The target was a small secreted protein from Exobasidiomycetes, possibly a single domain of it.

Target sequence: MNFFTSTLAVINLALLVSAAPNKSEEALTKRVDNRQLVSFQGGDGAAFCKAWKCACVNYEPTNTALYFQATYCQPGDFSGKNTNTEARVYCTFTDGTTQTQVVKHIAAETGATLVN

Starting binder sequence: MAEMMRRMKEALPPEDQRVFENMRDAIFGPAAEEGEEEASPAKMKLFMRIYRRIMKKRGLPLQ

Every structure and binding effect described here was predicted by computation, not measured.

## Step 1

The binder received Leu46→Asp, Ile54→Leu and Arg58→Ser, all in helix 3. Leu46 had rested on target Asn58, Ile54 had grazed target Phe68, and Arg58 had lain against target Tyr67. With these replacements, the complex was predicted to form less readily, and the starting design remained the parent sequence. No reliable binding arrangement emerged. Putting a charge at a packing position and shortening Arg58 may both have cost contact.

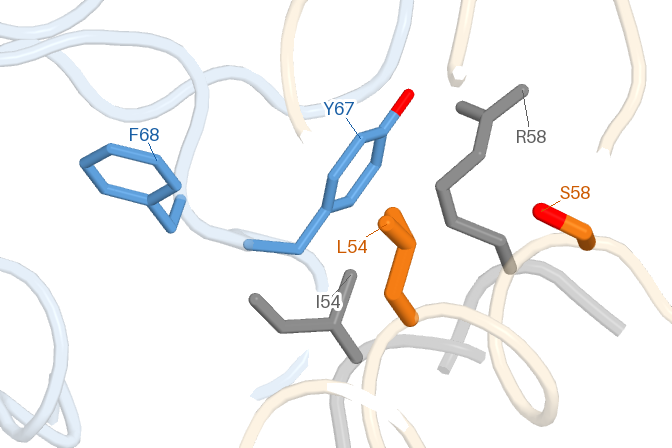
Ile54→Leu and Arg58→Ser overlaid on the parent pose near target Tyr67 and Phe68, with old side chains gray, new ones orange and target residues blue. In every panel, a dashed line is a polar contact in that particular model; the description keeps to bonds found in a majority of the models.

## Step 2

Ala2→Val in helix 1 and Glu34→Lys in a loop altered binder residues that had no lasting contact with the target. When they were modeled, the complex was essentially unaffected, and neither was kept. The new side chains also stayed off the target. Binder Arg49 gained a salt bridge to target Glu60, without evident benefit.

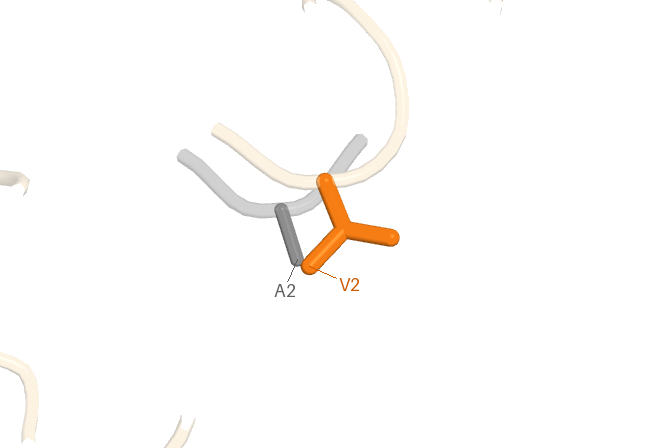
Ala2→Val, with no target residue close enough to draw.

## Step 3

Met23→Phe and Ala26→Tyr in helix 2 were combined with Arg58→Ile. Met23 had leaned on target Phe68 and Arg58 on target Tyr67, while Ala26 had just reached target Lys53, Val57 and Thr71. Swapped into the parent sequence, the replacements impaired predicted binding and were dropped. The binder could not be placed with confidence, perhaps because two aromatic rings crowded the face of helix 2.

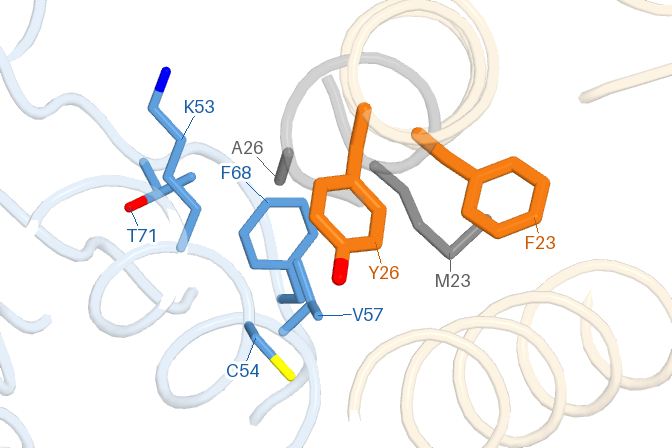
Met23→Phe and Ala26→Tyr overlaid on the parent pose beside target Lys53, Cys54, Val57, Phe68 and Thr71.

## Step 4

Met23→Tyr and Ala26→Trp were tried next, replacing the methionine on target Phe68 and the alanine skimming target Lys53, Val57 and Thr71. Binding dropped, per the model, and the parent sequence stood. No dependable pose was found, which again suggested too little room for large rings.

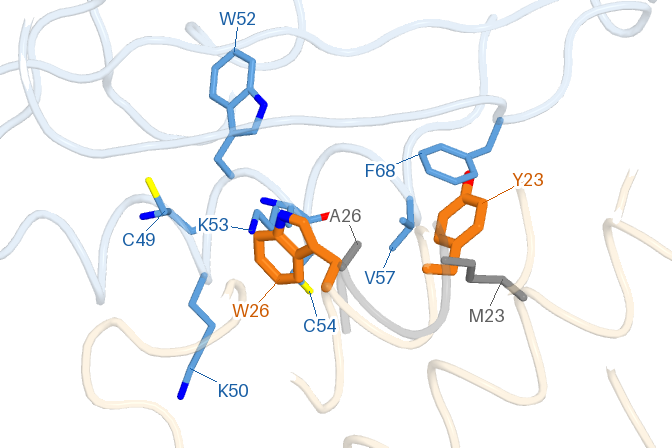
Met23→Tyr and Ala26→Trp overlaid on the parent pose among target residues including Trp52, Lys53, Val57 and Phe68.

## Step 5

Ala26→Leu and Ile27→Thr changed neighbors in helix 2 that both faced target Val57, the alanine touching lightly and the isoleucine more fully. In this variant, the computed interaction was weakened, and the pair was discarded. The binder's position became uncertain. Leucine may have been too bulky, and the smaller, polar threonine may have covered the target valine poorly.

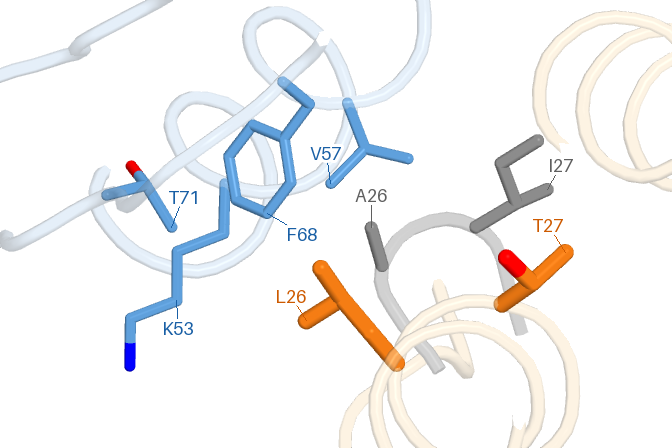
Ala26→Leu and Ile27→Thr with target Lys53, Val57, Phe68 and Thr71.

## Step 6

In helix 3, Leu46→Phe enlarged a residue resting on target Asn58, and Arg53→Glu reversed a charge that had formed a salt bridge with target Glu60. The complex was then expected to form less readily, so neither replacement was retained. There was no trustworthy pose to inspect, but repulsion between the new glutamate and target Glu60 was a plausible contributor.

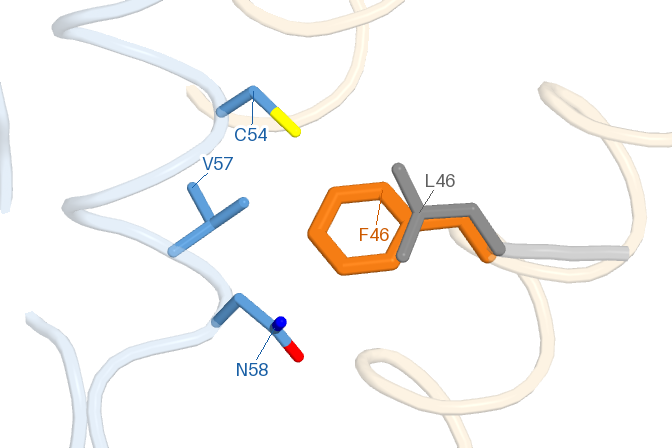
Leu46→Phe overlaid on the parent pose near target Cys54, Val57 and Asn58.

## Step 7

Lys43→Val, Lys57→Phe and Arg58→Glu removed positive charges from helix 3. Lys43 had sat near the like charge of target Lys50, and the other two had lain against target Tyr67. When the set was modeled, the complex was destabilized, and the parent sequence was kept. The binder found no clear placement. Any relief of repulsion was apparently outweighed, possibly by disruption around target Tyr67.

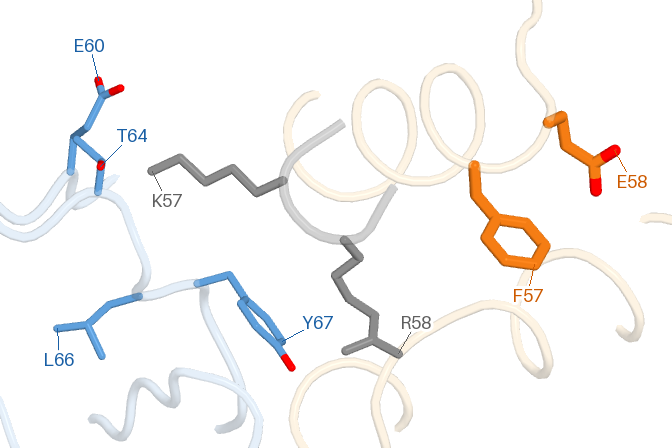
Lys57→Phe and Arg58→Glu overlaid on the parent pose beside target Glu60, Thr64, Leu66 and Tyr67.

## Step 8

Ile27→Asp replaced a helix 2 contact with target Val57, and Lys57→Met a helix 3 contact with target Tyr67. Introduced into the parent sequence, they impaired computed binding and were set aside. The new contacts could not be established. Aspartate is costly to strip of water and probably made a poor partner for the target's nonpolar valine.

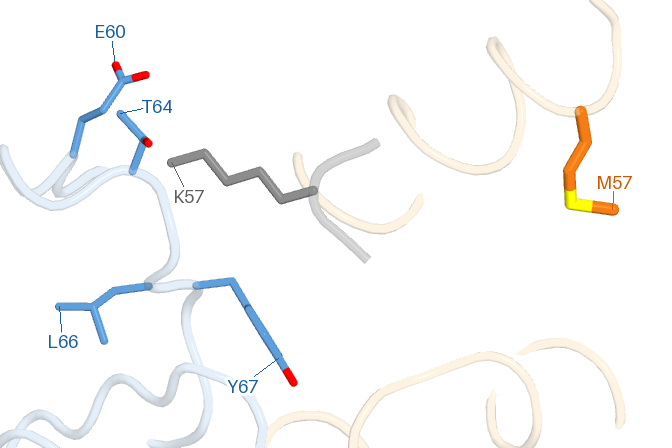
Lys57→Met overlaid on the parent pose beside target Glu60, Thr64, Leu66 and Tyr67.

## Step 9

Ala31→Gly and Glu34→Lys were tried with Ile54→Trp. The first two were loop positions without steady target contact, whereas Ile54 in helix 3 had brushed target Phe68. Binding rose sharply, per the model, and this variant became the parent sequence.

Trp54 packed against target Tyr67 and Phe68 and hydrogen bonded to the latter's backbone. Binder Ala26 settled onto target Val57. Binder Asn22 left target Ala70 and moved its hydrogen bond from the backbone of target Gln69 to that of Thr71. Tryptophan's broad ring and NH donor offered the likeliest explanation, although its effect was not separated from the loop replacements.

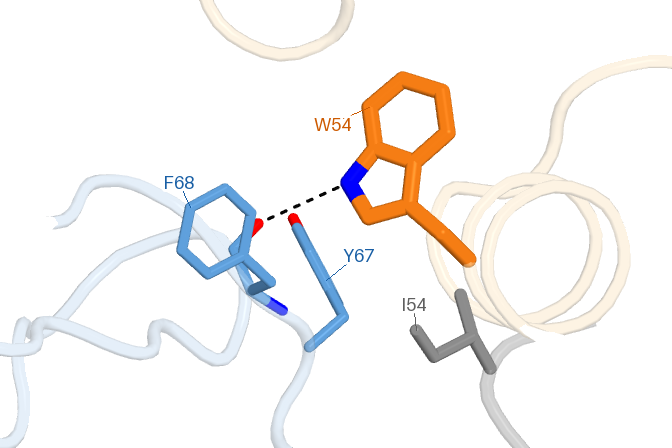
Ile54→Trp with target Tyr67 and Phe68.

## Step 10

Glu10→Ala changed a helix 1 residue with no regular target contact, and Val19→Ala trimmed a helix 2 residue lying on target Phe68 and Gln69. In this variant, the predicted interaction was strengthened, and both replacements were carried forward.

Ala19 kept the same partners, and Ala10 had none. Binder Met23 gained contact with target Val57 as binder Ile27 lost it, and a hydrogen bond from binder Arg49 to target Asn58 disappeared. The smaller residue at position 19 may have let helix 2 seat better, though Ala10 could also have helped by favoring a helix.

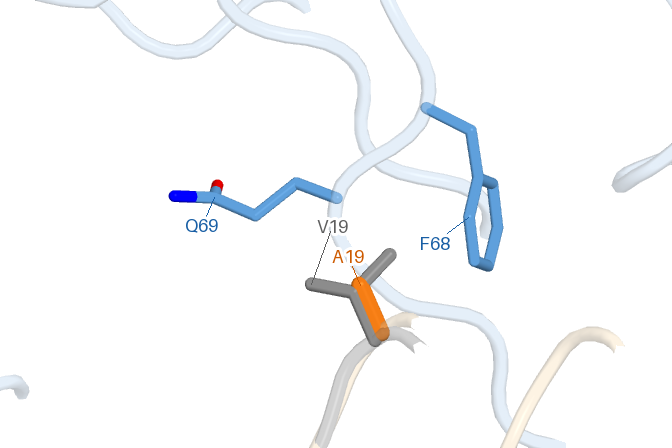
Val19→Ala near target Phe68 and Gln69, with the old binder overlaid on the new pose.

## Step 11

Met23→Leu was paired with Trp54→Ile. Met23 had spanned target Val57 and Phe68, and Trp54 had engaged target Tyr67 and Phe68. After these replacements, the complex was predicted to form less readily, and the parent sequence stayed as it was.

Leu23 kept both partners, but Ile54 reached only target Tyr67 and made no hydrogen bond. The pose shifted, parting binder Ala19 from target Phe68 and returning binder Asn22 from target Thr71 to Gln69 and Ala70. A new hydrogen bond from binder Lys57 to the target Thr64 backbone did not compensate. Losing the tryptophan probably mattered, but leucine may have shared the blame.

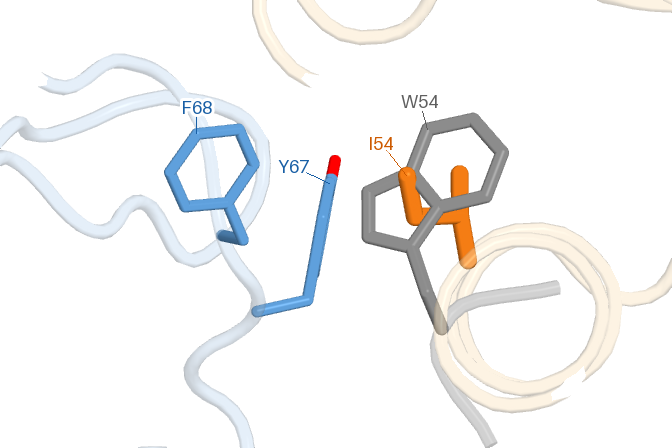
Trp54→Ile with target Tyr67 and Phe68.

## Step 12

Glu3→Asp, off the interface in helix 1, accompanied Ala26→Val, where alanine had nestled against target Lys53 and Val57. When the pair was modeled, the complex was destabilized, and neither was adopted. Val26 additionally touched target Cys54, but the binder moved. Its Ile50 came off target Asn58, and its Lys57 lost a hydrogen bond to the target Leu66 backbone, although its Lys43 also drew away from target Lys50. Even valine seemed large enough to act as a wedge.

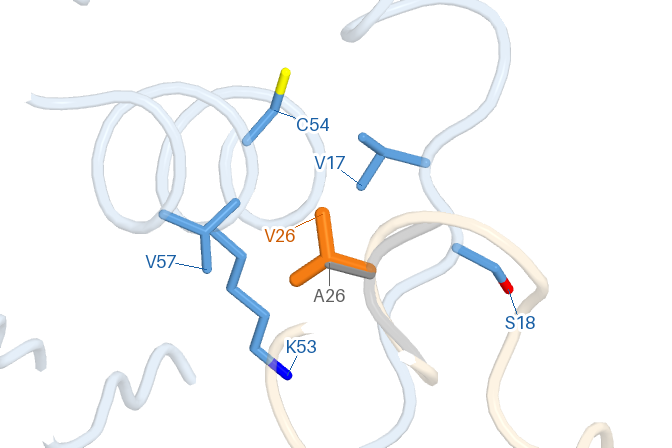
Ala26→Val near target residues including Lys53, Cys54 and Val57, with the old binder overlaid on the new pose.

## Step 13

Ala2→Val in helix 1 and Ser40→Thr in a loop replaced residues that had not consistently touched the target. Swapped into the parent sequence, they boosted predicted binding and were both kept. Neither new residue engaged the target, so the contacts did not explain the gain. Ala2→Val had brought no benefit in different company in step 2.

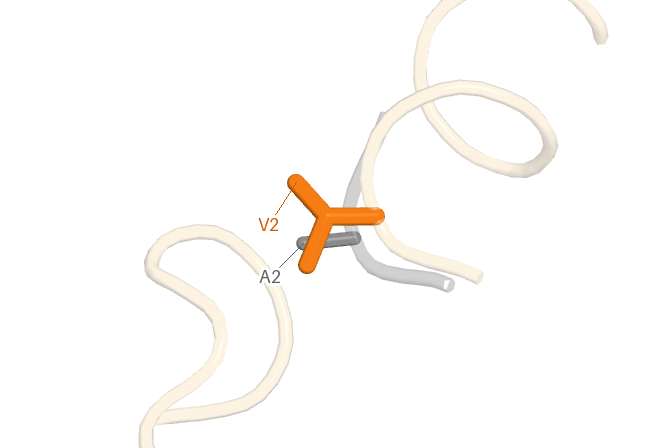
Ala2→Val, with no target residue within drawing range.

## Step 14

Ile50→Met and Arg58→Glu were tried in helix 3, where Ile50 had covered target Val57 and Asn58 and Arg58 had rested on target Tyr67. Binding fell steeply, per the model, and the variant was discarded. No convincing pose remained. Flexible methionine may have fitted less snugly, and glutamate may have been a poor substitute for a long cation beside an aromatic ring.

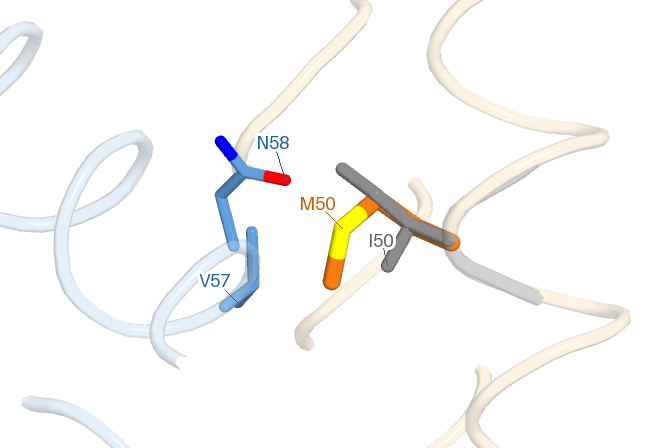
Ile50→Met overlaid on the parent pose near target Val57 and Asn58.

## Step 15

Helix 2 received Arg18→Gln and Met23→Leu. Arg18 had lacked a steady partner, while Met23 had bridged target Val57 and Phe68. In this variant, the computed interaction was greatly weakened, and the parent sequence was retained. Gln18 stayed free and Leu23 kept methionine's partners, yet the pose changed. Binder Ala19 left target Phe68 and Gln69, and binder Asn22 traded its bond to target Thr71 for one to Gln69. Branched leucine may have seated the helix differently.

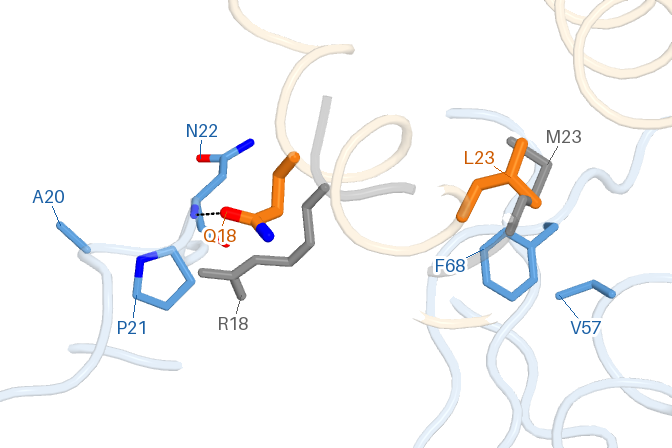
Arg18→Gln and Met23→Leu with target residues including Val57 and Phe68.

## Step 16

Ala19→Val was combined with Met23→Leu. Ala19 had touched target Phe68 and Gln69, and Met23 target Val57 and Phe68. With both replaced, the complex was predicted to form far less readily, and neither was kept. Those contacts survived, and binder Arg49 gained a hydrogen bond to target Asn58. However, binder Ala26 lost target Lys53 and Val57, and binder Asn22 again switched from target Thr71 to Gln69. The branched side chains possibly propped helix 2 away from its best fit.

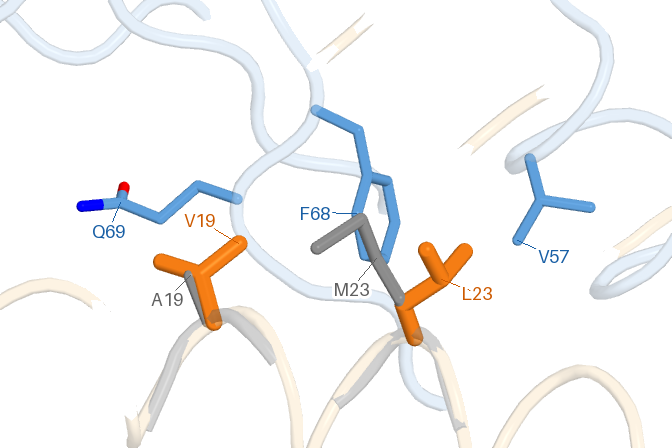
Ala19→Val and Met23→Leu near target Val57, Phe68 and Gln69, with the old binder overlaid on the new pose.

## The resulting design

The best design came from step 13 and was predicted to bind far better than the start, with a confidently modeled interface. It carried Ala2→Val, Glu10→Ala, Val19→Ala, Ala31→Gly, Glu34→Lys, Ser40→Thr and Ile54→Trp.

Final binder sequence: MVEMMRRMKAALPPEDQRAFENMRDAIFGPGAEKGEEEATPAKMKLFMRIYRRWMKKRGLPLQ

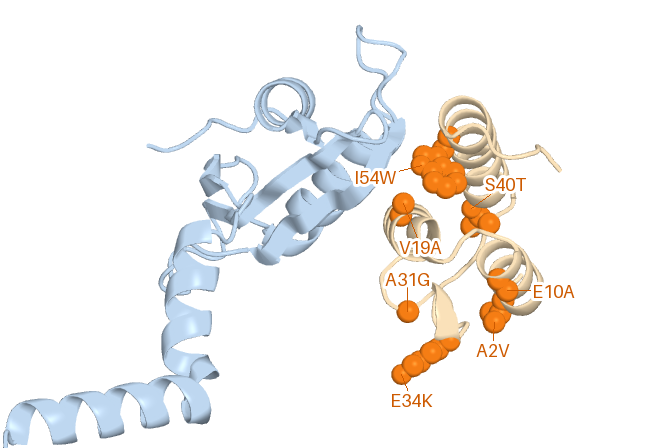
The whole final complex, with the target pale blue, the binder pale orange and side chains that differ from the start as orange spheres.

## What the predictions favored

The predictions favored covering target Val57, Tyr67 and Phe68 with binder helices 2 and 3. Because replacements always came in groups, the preferences at single positions remained inferences.

On helix 3, they favored a large aromatic hydrogen bond donor, Trp54, against target Tyr67 and Phe68. It was supported by nonpolar Ile50 on target Val57 and Asn58, positive Arg53 opposite target Glu60, and the long side chains of Lys57 and Arg58 along target Tyr67. On helix 2, they favored small alanines at 19 and 26, unbranched Met23 across target Val57 and Phe68, and nonpolar Ile27 on target Val57, with binder Asn22 bonded to the target Thr71 backbone.

The binder changes to avoid, on these predictions, were anything larger than alanine at 26, rings or leucine at 23, polar residues at 27, an acid at 53, and loss of the arginine at 58.